Engineer: What is the target?

Analyst: A recombinase family protein from Vibrio, possibly just one domain of it. The site is a largely helical surface with a hydrophobic patch and charged residues around its rim.

Engineer: The target sequence is: MRYGYIVQDSDMGMQLRALDNAGYDQVFQGELSDVVSLLKSDDVLVVWRIDKLAATISGLEKALNDIHQAGASVELVFEKVNSSLGNESMLSQLIGIMKQVEKS

The starting design, a 65-residue minibinder, is: SNEKNLEEIIKILDSFSPDFLVLVYALLRIMLRRAEEDDDEEDNERFKKLVEKLFEKVEERLKKQ

Co-folded model of the target and the binder:
Amino acid sequence: MRYGYIVQDSDMGMQLRALDNAGYDQVFQGELSDVVSLLKSDDVLVVWRIDKLAATISGLEKALNDIHQAGASVELVFEKVNSSLGNESMLSQLIGIMKQVEKS
Amino acid sequence: SNEKNLEEIIKILDSFSPDFLVLVYALLRIMLRRAEEDDDEEDNERFKKLVEKLFEKVEERLKKQ
């Protein structure tokens, strides 16, 4: 199942166009935790840009952990990154680096 | 320790392929936006300067592609 996730903000038009181009089965708007609770193994959460997934680095870390705990992955249309295709450790490394930057 | 941490971070970023630089840029934008919302601390000022330096490095590498 491919779930499109959008955030209600000034970028909604761009988010919807990007998701339409990437393709999805359903679109969700609202709390990320609600859509993550629907995810099953091999599902994909499709998001336009990584900053729509979370507003903080710690929030992003939690979101990715929750998605991967369900056996699902995230597809970032703008960044052209999918979290399952051998990229999980790279994403974890990048998040770790950014947490070090925040502590500086 | 802040400048040493910056140098370590730049070295790690240099090892990443150019394909991931867009993702690094997006993560830096998240951190900068949060720092701007919390704008009354001296530590926040240093953090903003660090993030801006990292922005410049990433943008430089993206232009060289």

How do they fit together?

Analyst: The binder has three helices. The second lies across target I50, I57, L94 and M98, while the first and third approach the target helix bearing I97 and V101. All structures and binding effects here come from computation, with nothing measured.

Engineer: Each step makes swaps in the binder and is compared with the reference, the best design so far. What does L27F+L50Q+L54W do?

Analyst: Predicted binding is weaker. In the reference, binder L27 on the second helix meets target I50, I57 and M98, while L50 and L54 on the third touch target V101. The variant has no reliable placement. Aromatic bulk or the polar glutamine could disrupt that packing, but their effects cannot be separated.

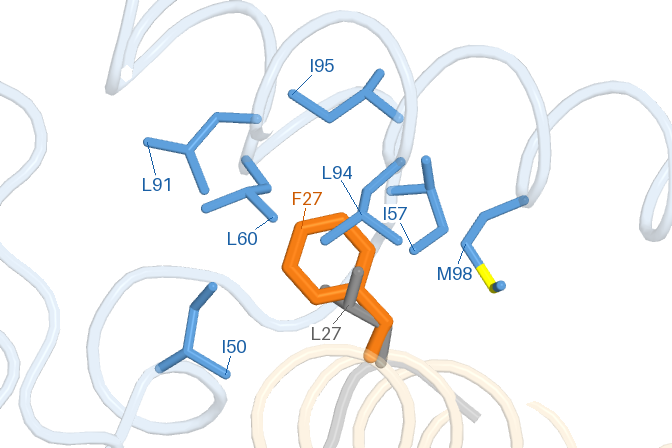
L27F near target I50, I57 and M98, with the old side chain gray, the new one orange and target residues blue. Dashes in these pictures mark polar contacts in a single prediction; the text follows the consensus of the predictions, so the two can differ.

Engineer: And N2D, at the start of the first helix?

Analyst: Predicted binding is essentially unchanged. The asparagine rests against target S104, and the aspartate hydrogen-bonds to it. A bond at such a peripheral spot may be worth little more than one to water.

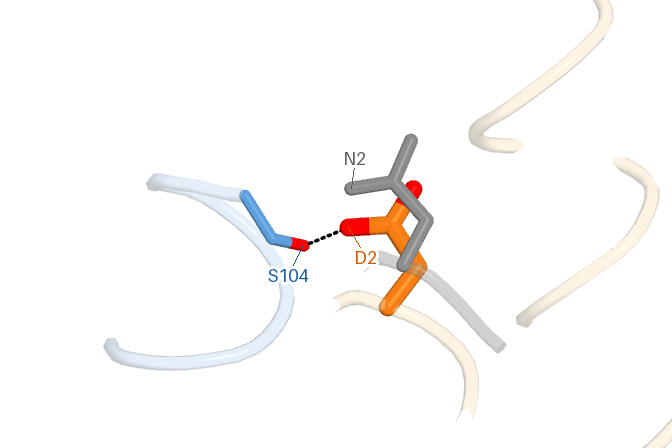
N2D beside target S104.

Engineer: What about F16A, in the loop after that helix?

Analyst: It leaves predicted binding about level. The phenylalanine lies against target L94, whereas alanine only grazes target M90. The first helix also rearranges its contacts, with binder N5 reaching target I97 and V101, which may offset the missing ring.

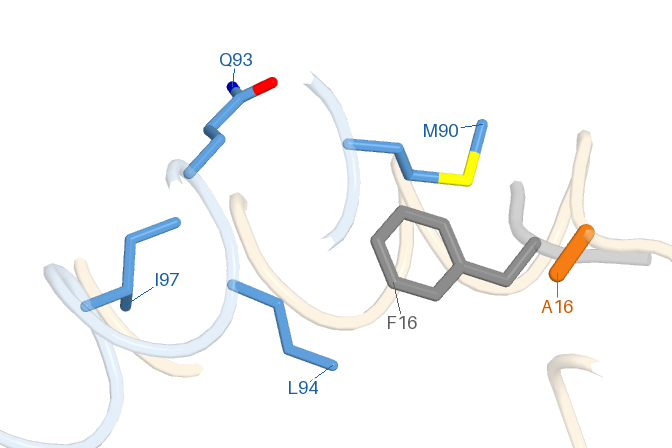
F16A with target M90, Q93, L94 and I97.

Engineer: How does L23Y+R33Y+L50F fare?

Analyst: It gives weaker predicted binding. Binder L23, on the second helix, normally sits among target I50, E79, M90 and L94. Binder R33 forms a salt bridge with target D51, and binder L50 touches target V101. With aromatics at these positions the pose is uncertain, so crowding and the lost charge are both only possibilities.

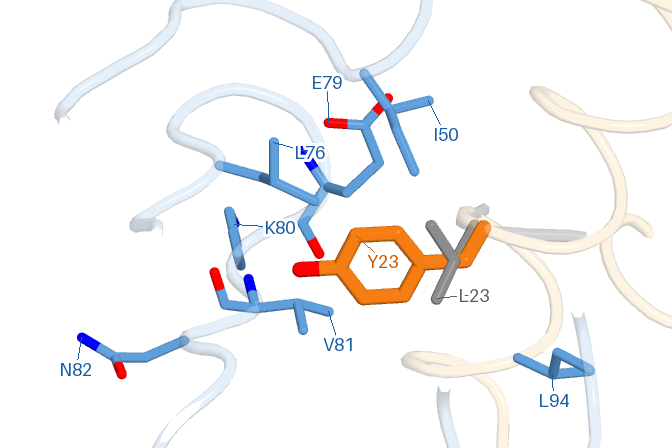
L23Y overlaid on the earlier pose, near target I50, E79 and L94.

Engineer: What happens with F20M, just before the second helix?

Analyst: There is no real change in predicted binding. Methionine keeps the ring's contact with target M90 but loses target V81. A flexible hydrophobic side chain seems sufficient here.

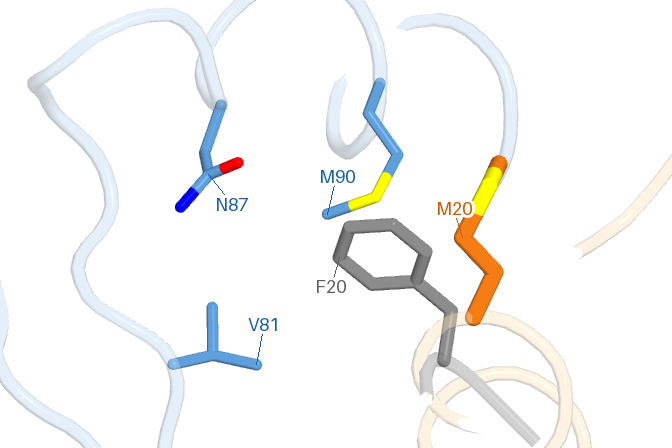
F20M with target V81, N87 and M90.

Engineer: What does L27M do alone?

Analyst: Predicted binding is stronger, and this becomes the reference. Methionine keeps target I50 and M98, gives up I57, and reaches L60 and L94. Its longer, unbranched chain probably threads into the hydrophobic patch better than leucine. Elsewhere, binder F16 gains target Q93, while binder I9 loses target I97 and binder L23 loses target I50.

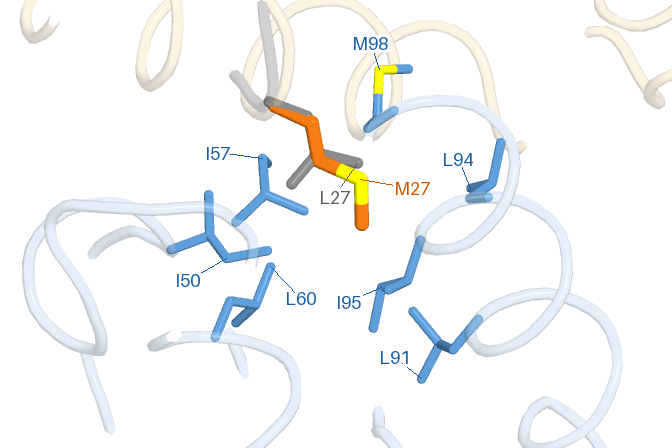
L27M among target I50, L60, L94 and M98.

Engineer: With M27 in place, what about L23Q+A26V+I30Q?

Analyst: Much weaker predicted binding follows. These positions line the second helix: L23 meets target V81, M90 and L94, A26 meets target E79, and I30 meets target I50, D51, A55 and T56. The variant cannot be placed with confidence. Burying glutamine's polar amide may be costly, and valine adds bulk while suiting a helix less well than alanine.

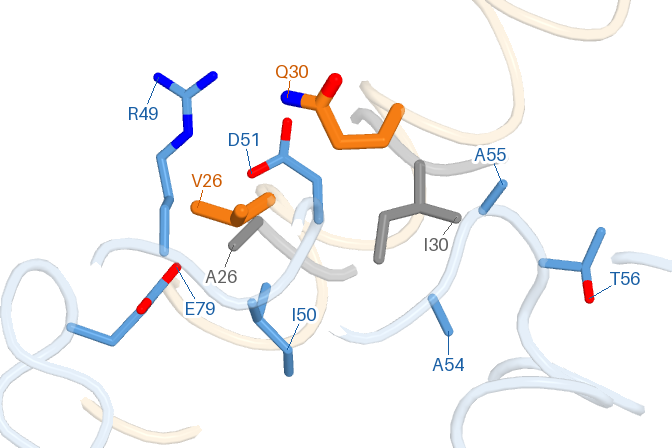
I30Q and A26V overlaid on the earlier pose, near target I50, D51, T56 and E79.

Engineer: And R29I+M31L, also on the second helix?

Analyst: The pair makes predicted binding stronger, so the reference now carries both alongside M27. Binder R29 sits close to the like charge of target R49, whereas isoleucine nestles against target R49 and D51. Leucine at 31 keeps methionine's contacts with target I57, M98, V101 and E102, and binder L23 regains target I50. Relief of repulsion is a plausible explanation, though neither swap is tested alone.

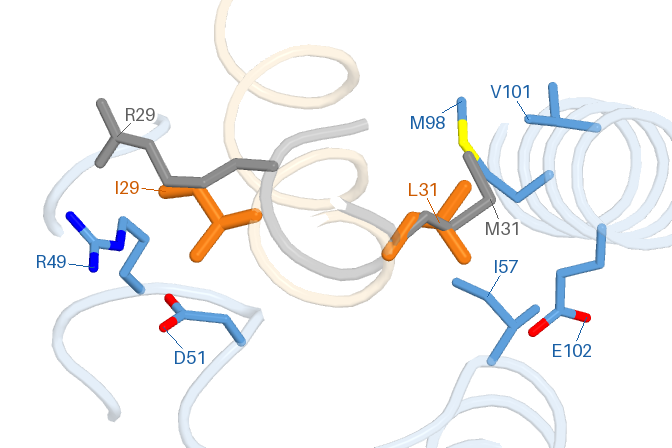
M31L and R29I with target R49, D51, I57 and V101.

Engineer: How about L23I+L31Y?

Analyst: Predicted binding is far weaker. Binder L23 now contacts target I50, E79, M90, L91 and L94, and binder L31 fits between target I57 and V101. No dependable pose emerges for the variant. Isoleucine branches closer to the backbone and tyrosine needs more room, so either could spoil the fit.

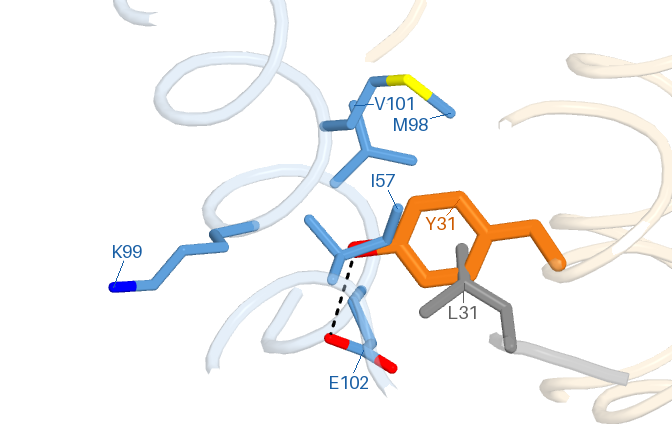
L31Y near target I57, M98, V101 and E102.

Engineer: What comes of L23Y+I29P+L31V?

Analyst: Again, predicted binding is much weaker, and the new contacts are unknown. Proline replaces the isoleucine against target R49 and D51 and, lacking a backbone NH, tends to break a helix. Tyrosine may also crowd the space by target L94, while valine shortens the side chain facing target V101.

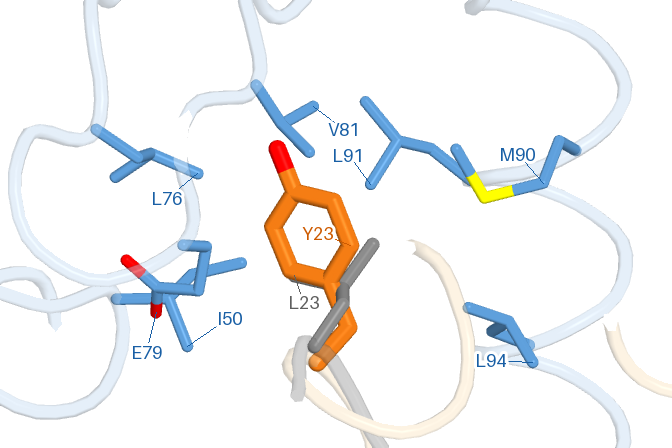
L23Y overlaid on the earlier pose, among target I50, M90, L91 and L94.

Engineer: And M27A+I30V+L54I?

Analyst: This set leaves predicted binding far weaker, with no trustworthy pose. Alanine cannot match methionine's reach toward target L60. Valine trims the side chain against target D51, T56 and I57, and isoleucine reshapes the one by target V101. An underfilled interface is a reasonable guess.

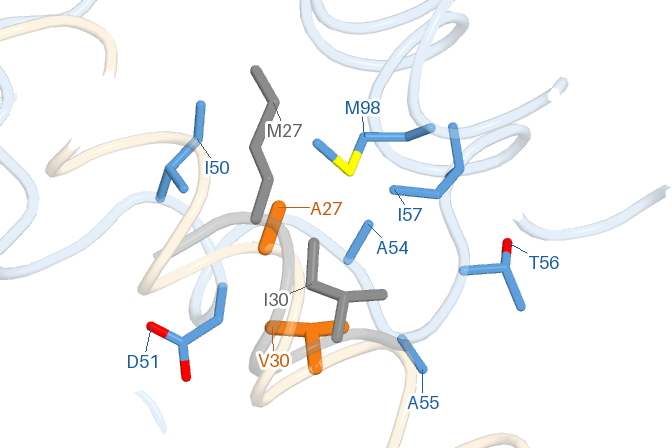
I30V and M27A overlaid on the earlier pose, near target I50, T56, I57 and M98.

Engineer: What about L23Y+L50M?

Analyst: Predicted binding is much weaker, and the placement is again unresolved. Methionine is a mild change for the leucine beside target V101. I suspect the tyrosine, which brings a rigid ring and a hydroxyl among target I50, M90, L91 and L94, although this step does not isolate it.

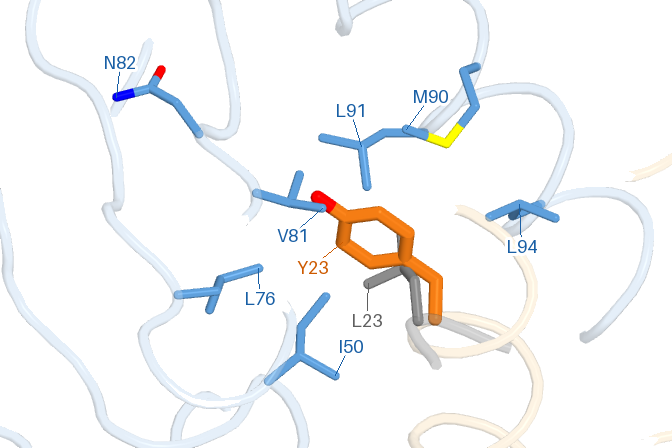
L23Y overlaid on the earlier pose, near target I50, V81, L91 and L94.

Engineer: What does L50A do by itself?

Analyst: Predicted binding holds about steady. Alanine loses the contact with target V101, while binder I9 picks up target Q100. That leucine looks dispensable, which adds to the suspicion of L23Y, though tolerating a smaller residue does not prove methionine fits.

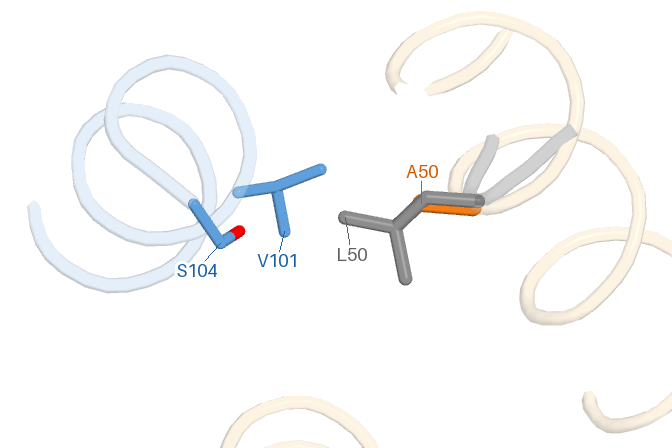
L50A with target V101 and S104.

Engineer: And F47Y, on the same helix?

Analyst: It makes little difference to predicted binding. Tyrosine keeps target E102 but loses V101, and binder R34 gains contact with target E102. This edge appears able to accommodate a hydroxyl without profiting from it.

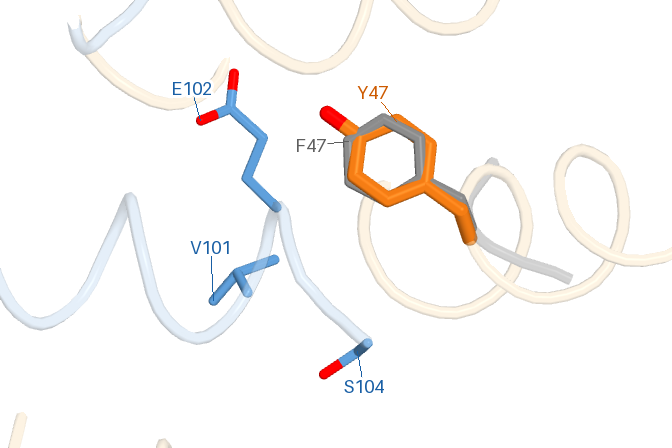
F47Y with target V101, E102 and S104.

Engineer: How does L23T+V24T+L31V turn out?

Analyst: Predicted binding is about the same. Binder T23 retains only target L94, T24 merely brushes L94 and M98, and V31 loses target V101. Binder M27 gains target I95 and binder I30 gains target A55, but the contacts do not fully explain this tolerance. Evidently positions 23 and 31 can shrink, at least in this combination.

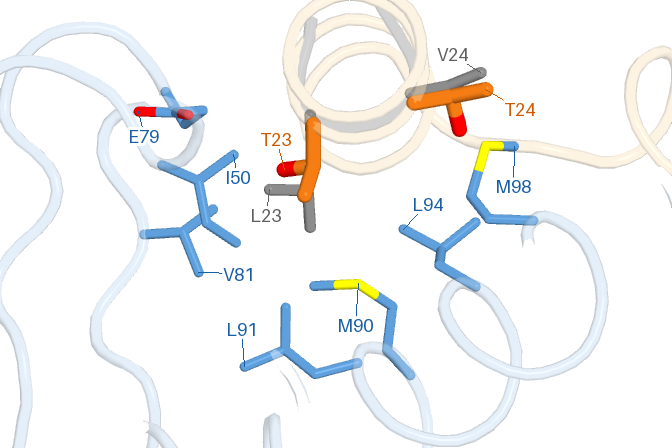
L23T and V24T near target I50, M90, L94 and M98.

Engineer: What about L23Y+Y25W+L31V?

Analyst: Here predicted binding is far weaker, without a credible pose. Binder Y25 only skims target F78 in the reference, and tryptophan enlarges it. Since V31 is tolerated in the previous step, the aromatics are likelier causes. Every variant with Y23 so far fares worse, consistent with too little room by target I50 and L91, but each has other swaps too.

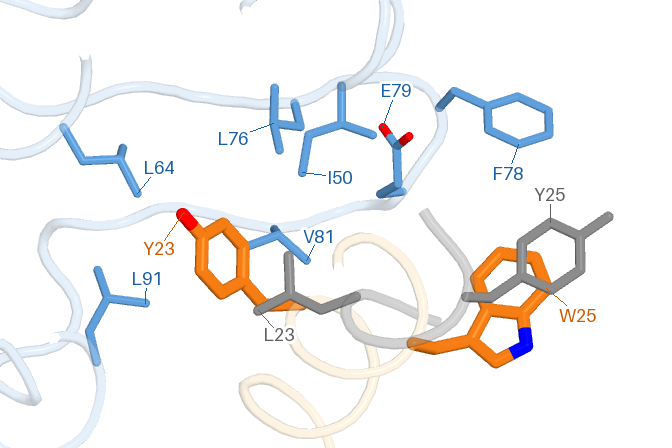
L23Y and Y25W near target I50, F78, E79 and L91.

Engineer: And N5R+I12Q+E37K?

Analyst: Predicted binding is far stronger, and all three swaps join the reference. On the first helix, N5 hardly reaches target S104, whereas the longer arginine hydrogen-bonds to the backbone of target Q100. Binder Q12 keeps isoleucine's contact with target I97. Position 37, on the second helix, has no lasting target contact before or after. Binder F20, Y25 and R34 also gain target V81, F78 and E102, respectively. The hydrogen bond may help, as may the added positive charge, but the credit belongs to the set.

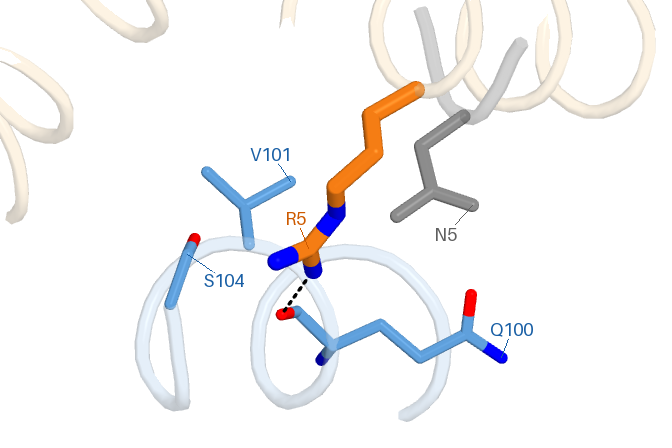
N5R with target Q100, V101 and S104.

Engineer: What does M27F+I29D+L31K do?

Analyst: It makes predicted binding much weaker, leaving the pose in doubt. Phenylalanine puts a rigid ring where methionine reaches target L60. Aspartate could pair with target R49 but also faces negative D51. Lysine could reach target E102, yet brings charge beside hydrophobic I57 and V101. Any of these mismatches might contribute.

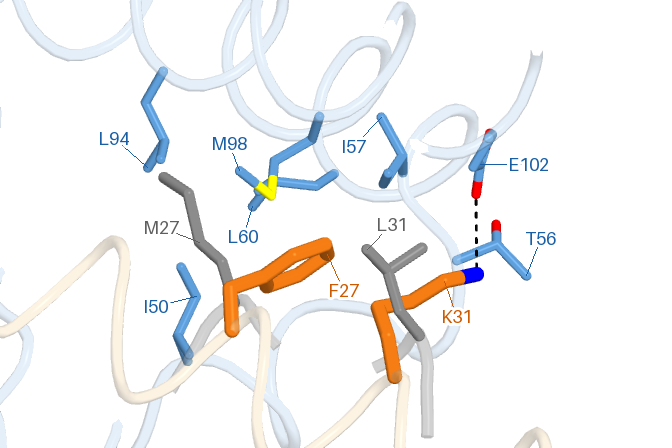
M27F and L31K near target I50, I57, L60 and E102.

Engineer: Which design is best overall?

Analyst: The one carrying N5R+I12Q+L27M+R29I+M31L+E37K. Its predicted binding is far stronger than the starting design's, and its interface is modelled with confidence.

Its sequence is: SNEKRLEEIIKQLDSFSPDFLVLVYAMLIILLRRAEKDDDEEDNERFKKLVEKLFEKVEERLKKQ

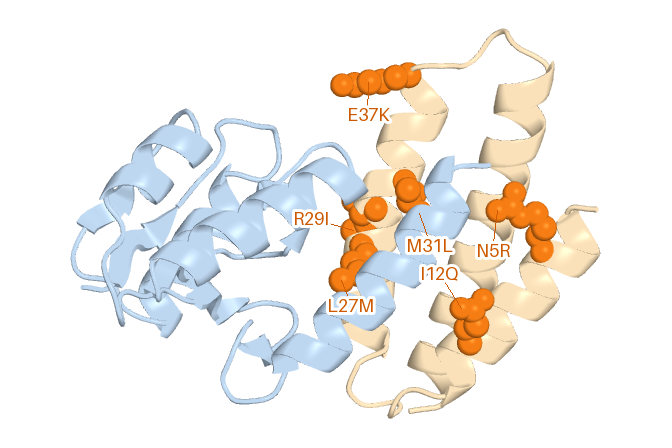
The final complex, with the target pale blue, the binder pale orange and side chains that differ from the start as orange spheres.

Engineer: So what does this target want from a binder?

Analyst: The predictions favor a hydrophobic face on the second helix. The clearest preference is methionine at binder 27, reaching target I50, L60, L94 and M98. Around it, the best design uses leucine at 23 by target L91, isoleucine at 30 by target I57, and leucine at 31 by target V101, though smaller residues can serve at 23 and 31.

At the rim, they favor designs with isoleucine at binder 29 against target R49 and arginine at binder 5 bonding to the backbone of target Q100. Binder R33 forms salt bridges with target D11 and D51, and binder R34 with target E102. Binder positions 2, 16, 20, 47 and 50 each tolerate a swap.

The predictions argue against aromatics at binder 23, 27 or 31, alanine at 27, proline within the second helix, and glutamine or charge in the hydrophobic patch. Those warnings come from combined swaps, so each remains an inference.